The surface this binder covers is a stretch of exposed β-strands, bordered by loops and part of a helix, where hydrophobic side chains lie among charged ones. It belongs to the GTP-dependent dephospho-CoA kinase from unclassified Candidatus Bathyarchaeota.

Target sequence: MGEPGRPFLRVLTDELRVLLKKPVGRLIRGKPWETSVEVRRILEASRPLKTVAVGDVVSETLLEMGLEADLYITDARSLRVERKEPKLETVVDAVRMVFNPPGHISSEAEEAIRKCLREDHRCWVRVRGEEDLLALVAIAEAPPGSVVLYGQPGEGVVVVHVDDVVKRWAREILGSMPVVQVDG

Starting minibinder, 64 residues: REISVEVALRLIELARAFNDSKDPSLSSAEQLERLDEPADRIESDPSLSDEEAIRRLDAIEEEQ

Predicted complex (target, then binder):
Amino acid sequence: MGEPGRPFLRVLTDELRVLLKKPVGRLIRGKPWETSVEVRRILEASRPLKTVAVGDVVSETLLEMGLEADLYITDARSLRVERKEPKLETVVDAVRMVFNPPGHISSEAEEAIRKCLREDHRCWVRVRGEEDLLALVAIAEAPPGSVVLYGQPGEGVVVVHVDDVVKRWAREILGSMPVVQVDG
Amino acid sequence: REISVEVALRLIELARAFNDSKDPSLSSAEQLERLDEPADRIESDPSLSDEEAIRRLDAIEEEQ
């Protein structure tokens, strides 16, 4: 277990990679235009305590529809669509940058997500590297009654309604991951 | 190319330092952009050793 203040990386094992290929929540199949309609309906009906968007496609979809998240976990510079969207930095109150190497979860990403979810303002956790595994951190850290949205490549969007059960599951997965630290 | 764990951890330290000790004369966008280009150069240069990559990152921190 890494100590506070020293950076560490959690390592995705092959076993966890297989386990995490399955959607954690409800998969809404379809193209962004199709999934966005259902996502809007879900958010309007459930009125989540916090909404977290993980990934470029999900984040862009919310912005295009005039919807907002409390936390965006993504690298907006890599959004590939030629659409004229407001830059994330103009729709959030704070930006925190983290590096998150592929196949890892960095301690800095965990800290940034945790801080952002404790605050009552909109945040962008700007990720250089891979953000896929950070959905797991968002589920672990978000208060119950929140919604975490993440993309399932080639299939659609996963909607996770955060409750104590899924939070405990996410925490157990994170806690099982090997940790790497740089010796001083 | 993929960066090594050692280089990744140094980048994480640098990002933390920038996030925690922001220059009040720089916007959030300007703070973030300062690390994008150096990270791109390190990622795109397969001949760059870890030691040299870390040296370049140390120099960026000292530019303040």

All structures and outcomes here come from computation, and none has been measured. Each variant is built on, and compared with, the best design so far, called the reference.

## Variant 1: L35A

With L35A, in binder helix 2, the modelled interface deteriorates. Alanine removes most of a hydrophobic side chain, but neither the starting design nor this variant docks reliably, so contacts cannot explain the result.

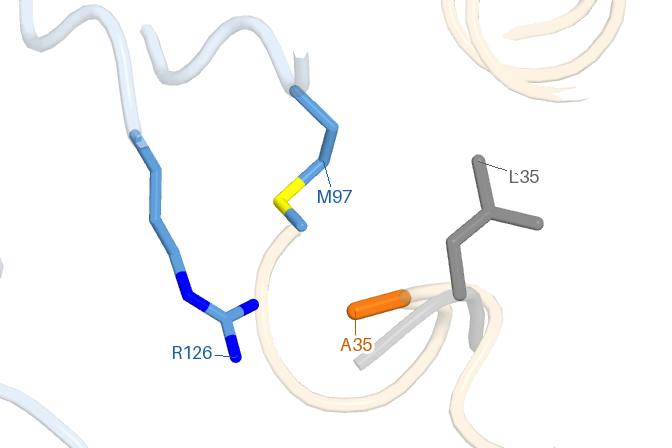
L35A near target M97 and R126, with the old binder laid onto the new pose, the old side chain gray, the new one orange and target residues blue. Dashes in these pictures mark polar contacts in a single prediction; the description keeps to bonds found in a majority of the models.

## Variant 2: L9M

L9M, in binder helix 1, leaves the modelled interface about the same. Methionine is similarly hydrophobic but more flexible. Placement remains uncertain, and the leucine stays.

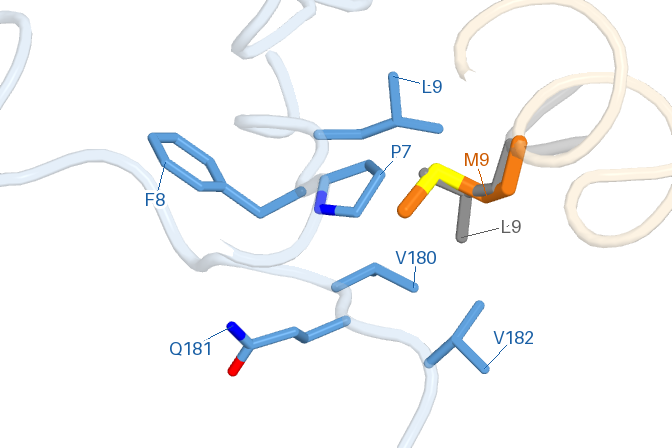
Binder L9M beside target P7, F8, L9 and V180 to V182.

## Variant 3: R16F

The modelled interface deteriorates with R16F. This trades a positive charge on helix 1 for an aromatic ring, still without a dependable pose to interpret.

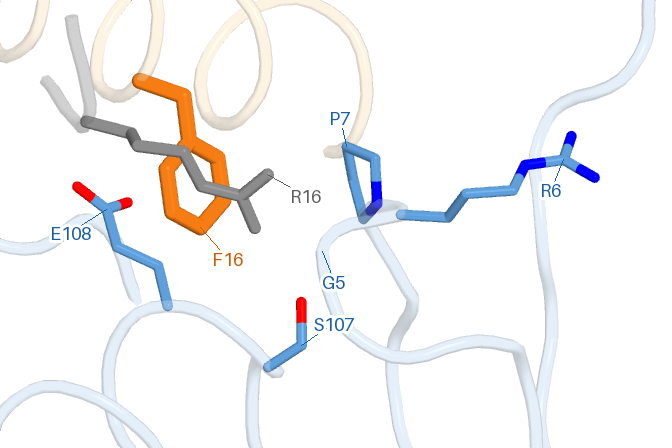
R16F with target G5, P7 and E108.

## Variant 4: L11M/S28V/E33R

L11M/S28V/E33R improves the modelled interface and becomes the reference. The binder now has a defined pose: M11 on helix 1 rests against target F99, and V28 on helix 2 meets target E89 and V95. Binder R33 finds no consistent partner. The new packing plausibly helps, but no single substitution can take the credit.

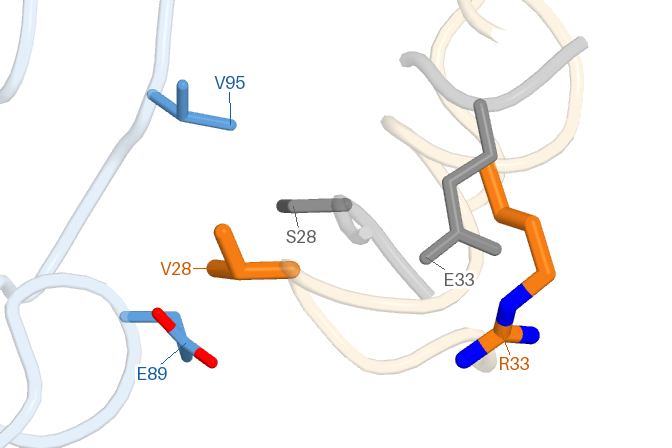
S28V and E33R, with target E89 and V95.

## Variant 5: I12V

After I12V the modelled interface improves, and valine is carried forward. This helix 1 position keeps target F99, S106 and E108 while letting go of target P7 and L9. Binder N19 gains a hydrogen bond to target E108 and binder V5 reaches target V180, although helix 2 loses contact at other points. The smaller side chain may let helix 1 settle better.

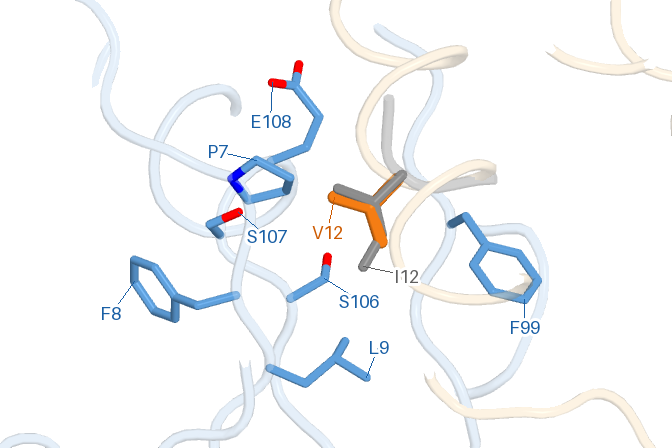
I12V among target P7, L9, F99, S106 and E108.

## Variant 6: N19R

N19R makes the modelled interface deteriorate sharply. The asparagine, on helix 1, lies against target R96 and hydrogen bonds to both target E108 and the backbone of target M97. With arginine, the binder has no reliable placement. A long, charged side chain probably cannot reproduce the short amide's geometry.

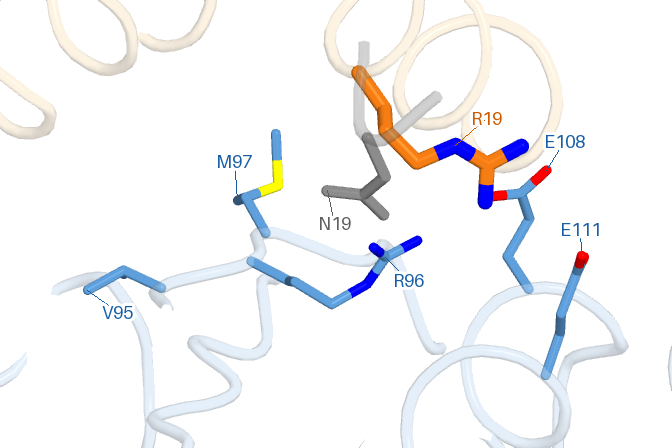
N19R near target R96, M97 and E108.

## Variant 7: L32Q

The modelled interface improves with L32Q, which joins the reference. Leucine on helix 2 touches target M97, W124 and R126; glutamine gives up W124 but adds a hydrogen bond to R126. An amide plausibly suits this partly charged patch better. The surroundings shift too: binder V28 reaches target R126, and a salt bridge from binder D40 to target R77 appears as one from binder D36 to R126 disappears.

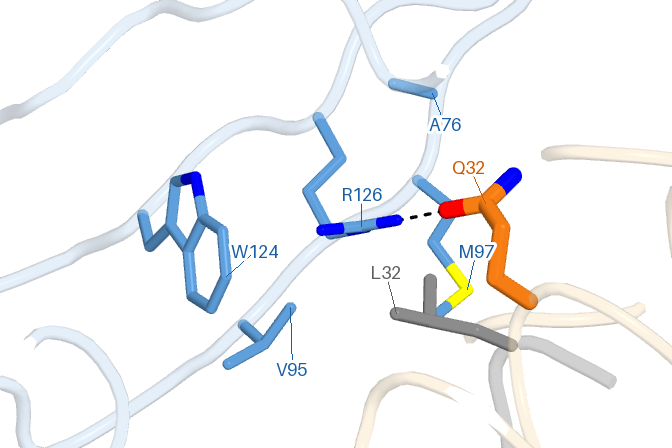
L32Q with target M97, W124 and R126.

## Variant 8: N19Q

With N19Q, the modelled interface deteriorates severely. Glutamine still touches target R96 and bonds to the target M97 backbone, but loses its packing against M97 and the hydrogen bond to target E108. The amide is the same, only one methylene farther out, which suggests that reach is critical here.

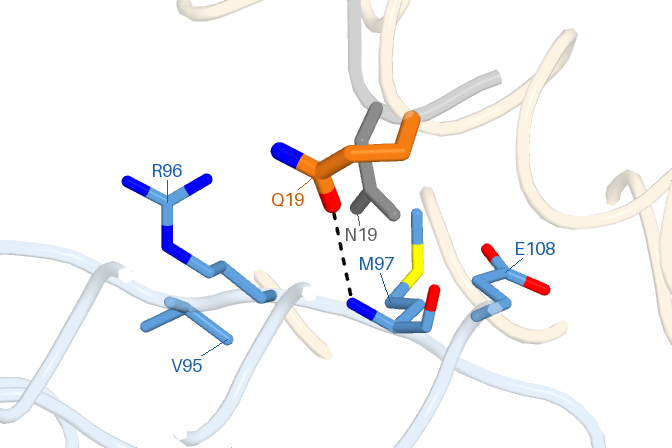
N19Q beside target R96, M97 and E108.

## Variant 9: E13D

E13D leaves the modelled interface essentially unchanged and is not kept. Either acid on helix 1 touches target P7. The salt bridge from binder R16 to target E111 goes, as does packing of binder F18 and N19 against target M97, perhaps offset by gains such as binder A15 meeting M97.

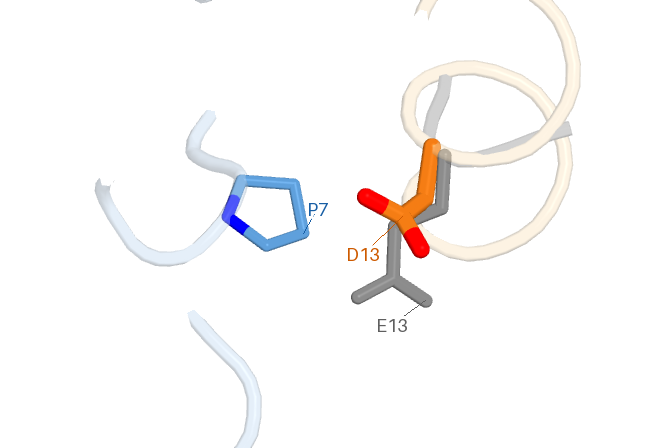
E13D next to target P7.

## Variant 10: M11F

The modelled interface deteriorates after M11F. Both side chains contact target F99, but with phenylalanine, binder F18, N19 and Q31 stop packing against target M97, while binder L35 moves onto it. The rigid ring may seat the helices less favorably than adaptable methionine does.

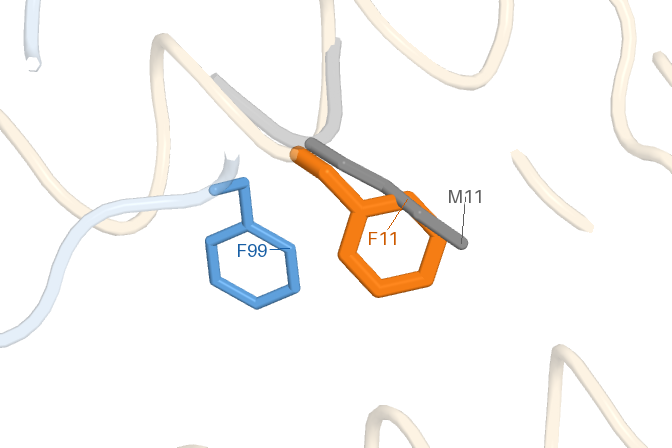
M11F against target F99.

## Variant 11: L9F

L9F causes the modelled interface to deteriorate greatly. The binder's leucine nestles among target P7, F8, L9, Q181 and V182. Phenylalanine keeps these and adds target V180, yet binder E6, V12 and E13 lose target V182, S106 and P7, respectively. The bulkier ring may be levering its neighbors away.

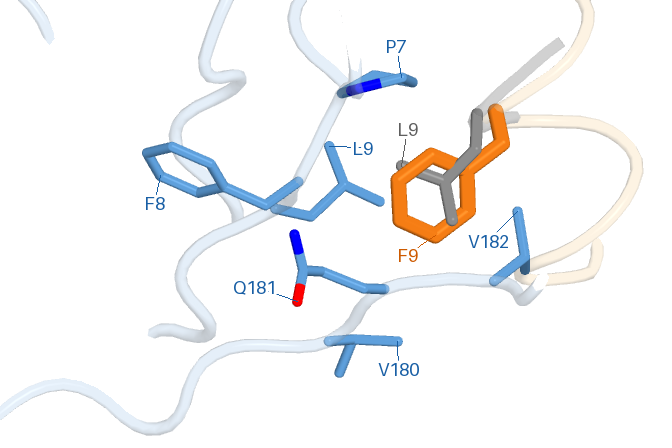
Binder L9F among target P7, F8, L9 and V180 to V182.

## Variant 12: I3F/N19I/D36W

With I3F/N19I/D36W, the modelled interface deteriorates drastically, and no trustworthy pose remains. In the reference, binder loop residue I3 touches target F99, binder N19 hydrogen bonds to target M97 and E108, and binder D36 forms salt bridges with target R80 and R128. The replacements cannot reproduce those polar interactions. Losing N19 is a likely contributor, though the effects cannot be separated.

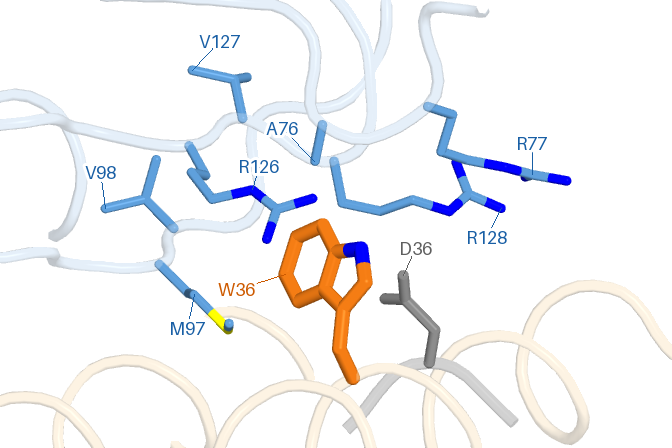
D36W near target R77, M97, R126 and R128.

## Variant 13: Q32I

Q32I makes the modelled interface deteriorate. Isoleucine touches target W124 and R126, but loses target M97 and cannot hydrogen bond to R126 through its side chain. As with leucine, a purely hydrophobic residue seems to suit this spot less well than glutamine.

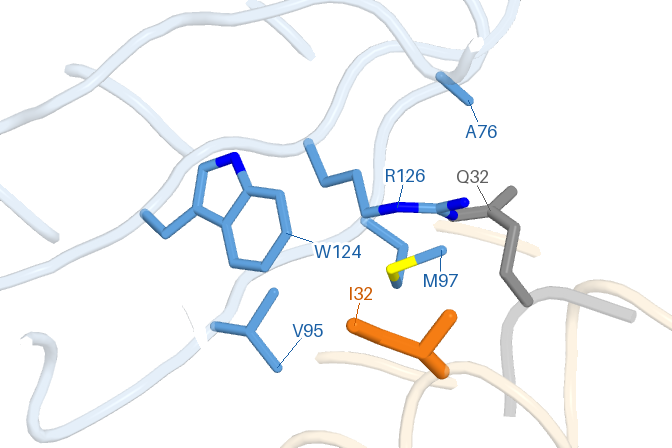
Q32I with target M97, W124 and R126.

## Variant 14: E6Q

The modelled interface holds about level with E6Q, so the reference stands. Both residues on helix 1 lean on target V182, suggesting that the charge matters little. Binder Q32 loses target M97 and R126 while binder L35 and D36 pick them up, so the Q32 hydrogen bond appears replaceable.

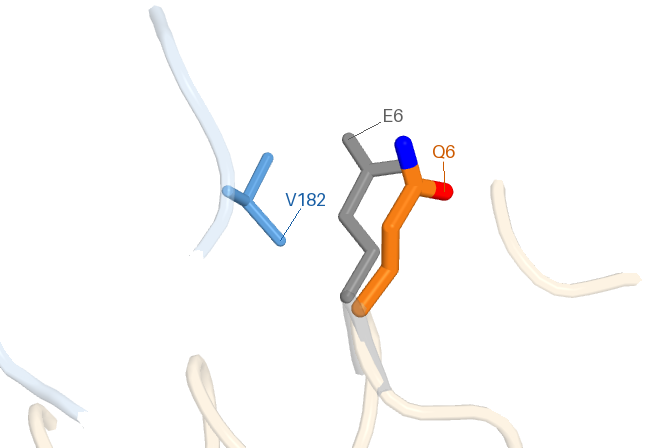
E6Q beside target V182.

## Variant 15: A29T

After A29T, the modelled interface deteriorates. Alanine on helix 2 only grazes target E85 and E89, whereas threonine hydrogen bonds to E85. The contacts do not explain the decline.

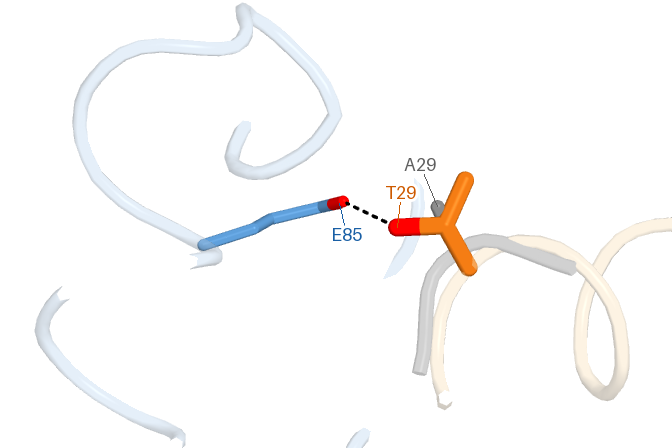
A29T next to target E85.

## Variant 16: R16Y

With R16Y the modelled interface deteriorates. Arginine forms salt bridges with target E108 and E111; tyrosine touches both but cannot pair with their charges. A preference for a cation facing this acidic helix would also fit the earlier R16F result.

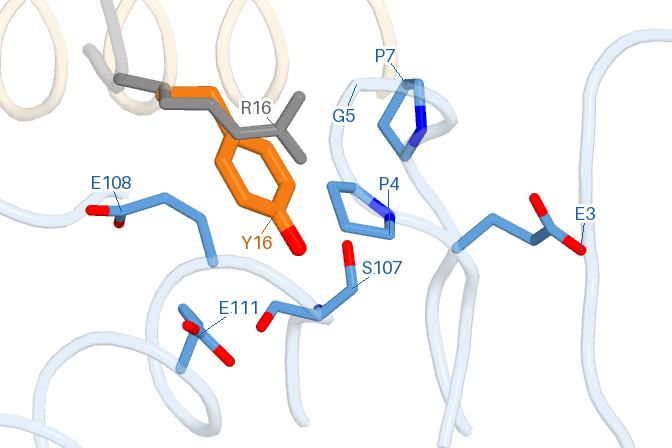
R16Y near target P4, E108 and E111.

## Variant 17: A39M

A39M improves the modelled interface and enters the reference. Alanine on helix 2 scarcely reaches target R128, while methionine lies against it. Packing along the arginine's long side chain may outweigh the accompanying loss of the salt bridge between binder D40 and target R77.

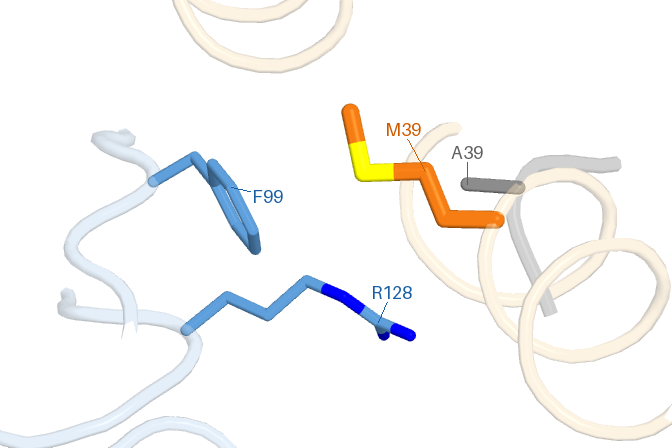
A39M with target F99 and R128.

## Variant 18: A8Q

The modelled interface deteriorates with A8Q. Alanine on helix 1 just brushes target L9, F99 and P101, and glutamine presses against the latter two. A larger, polar group may be unwelcome on this hydrophobic patch, though the contacts alone do not settle it.

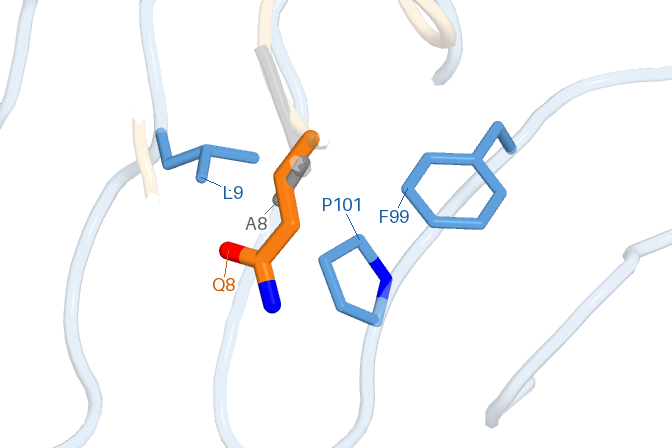
A8Q near target L9, F99 and P101.

## What this target wants

The best design is variant 17, carrying L11M/I12V/S28V/L32Q/E33R/A39M. Its modelled interface is greatly improved over the start and is confidently predicted.

Final sequence: REISVEVALRMVELARAFNDSKDPSLSVAEQQRRLDEPMDRIESDPSLSDEEAIRRLDAIEEEQ

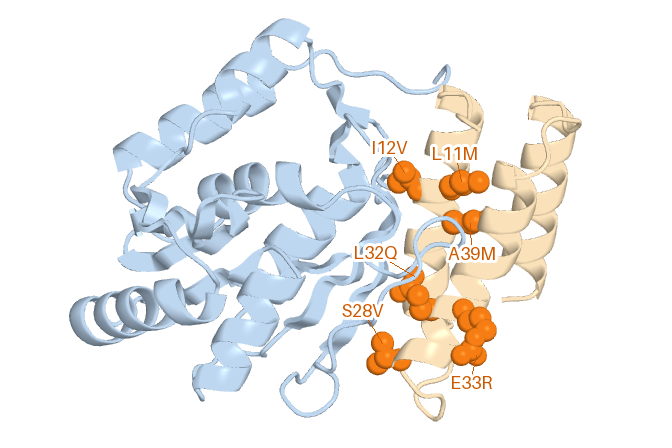
The whole final complex, with the target pale blue, the binder pale orange and side chains that differ from the start as orange spheres.

On binder helix 1, the predictions favor modestly sized hydrophobic residues: leucine at 9 between the target's terminal segments, methionine at 11 and valine at 12 against target F99, and alanine at 8. They also favor arginine at 16, facing target E108 and E111, and especially asparagine at 19, linking the target's M97 backbone and E108.

On binder helix 2, they favor glutamine at 32 beside target M97 and R126, and methionine at 39 against target R128, which also forms salt bridges with binder D36, D40 and E43. Binder V28 covers target E89, V95, W124 and R126, though its substitution is never tested alone.

The predictions argue against aromatic rings at binder positions 9, 11 and 16, replacing N19, aliphatic residues at 32, and larger polar residues at 8 or 29. An added contact is not enough by itself: L9F, A29T and A8Q each gain one locally while the modelled interface deteriorates.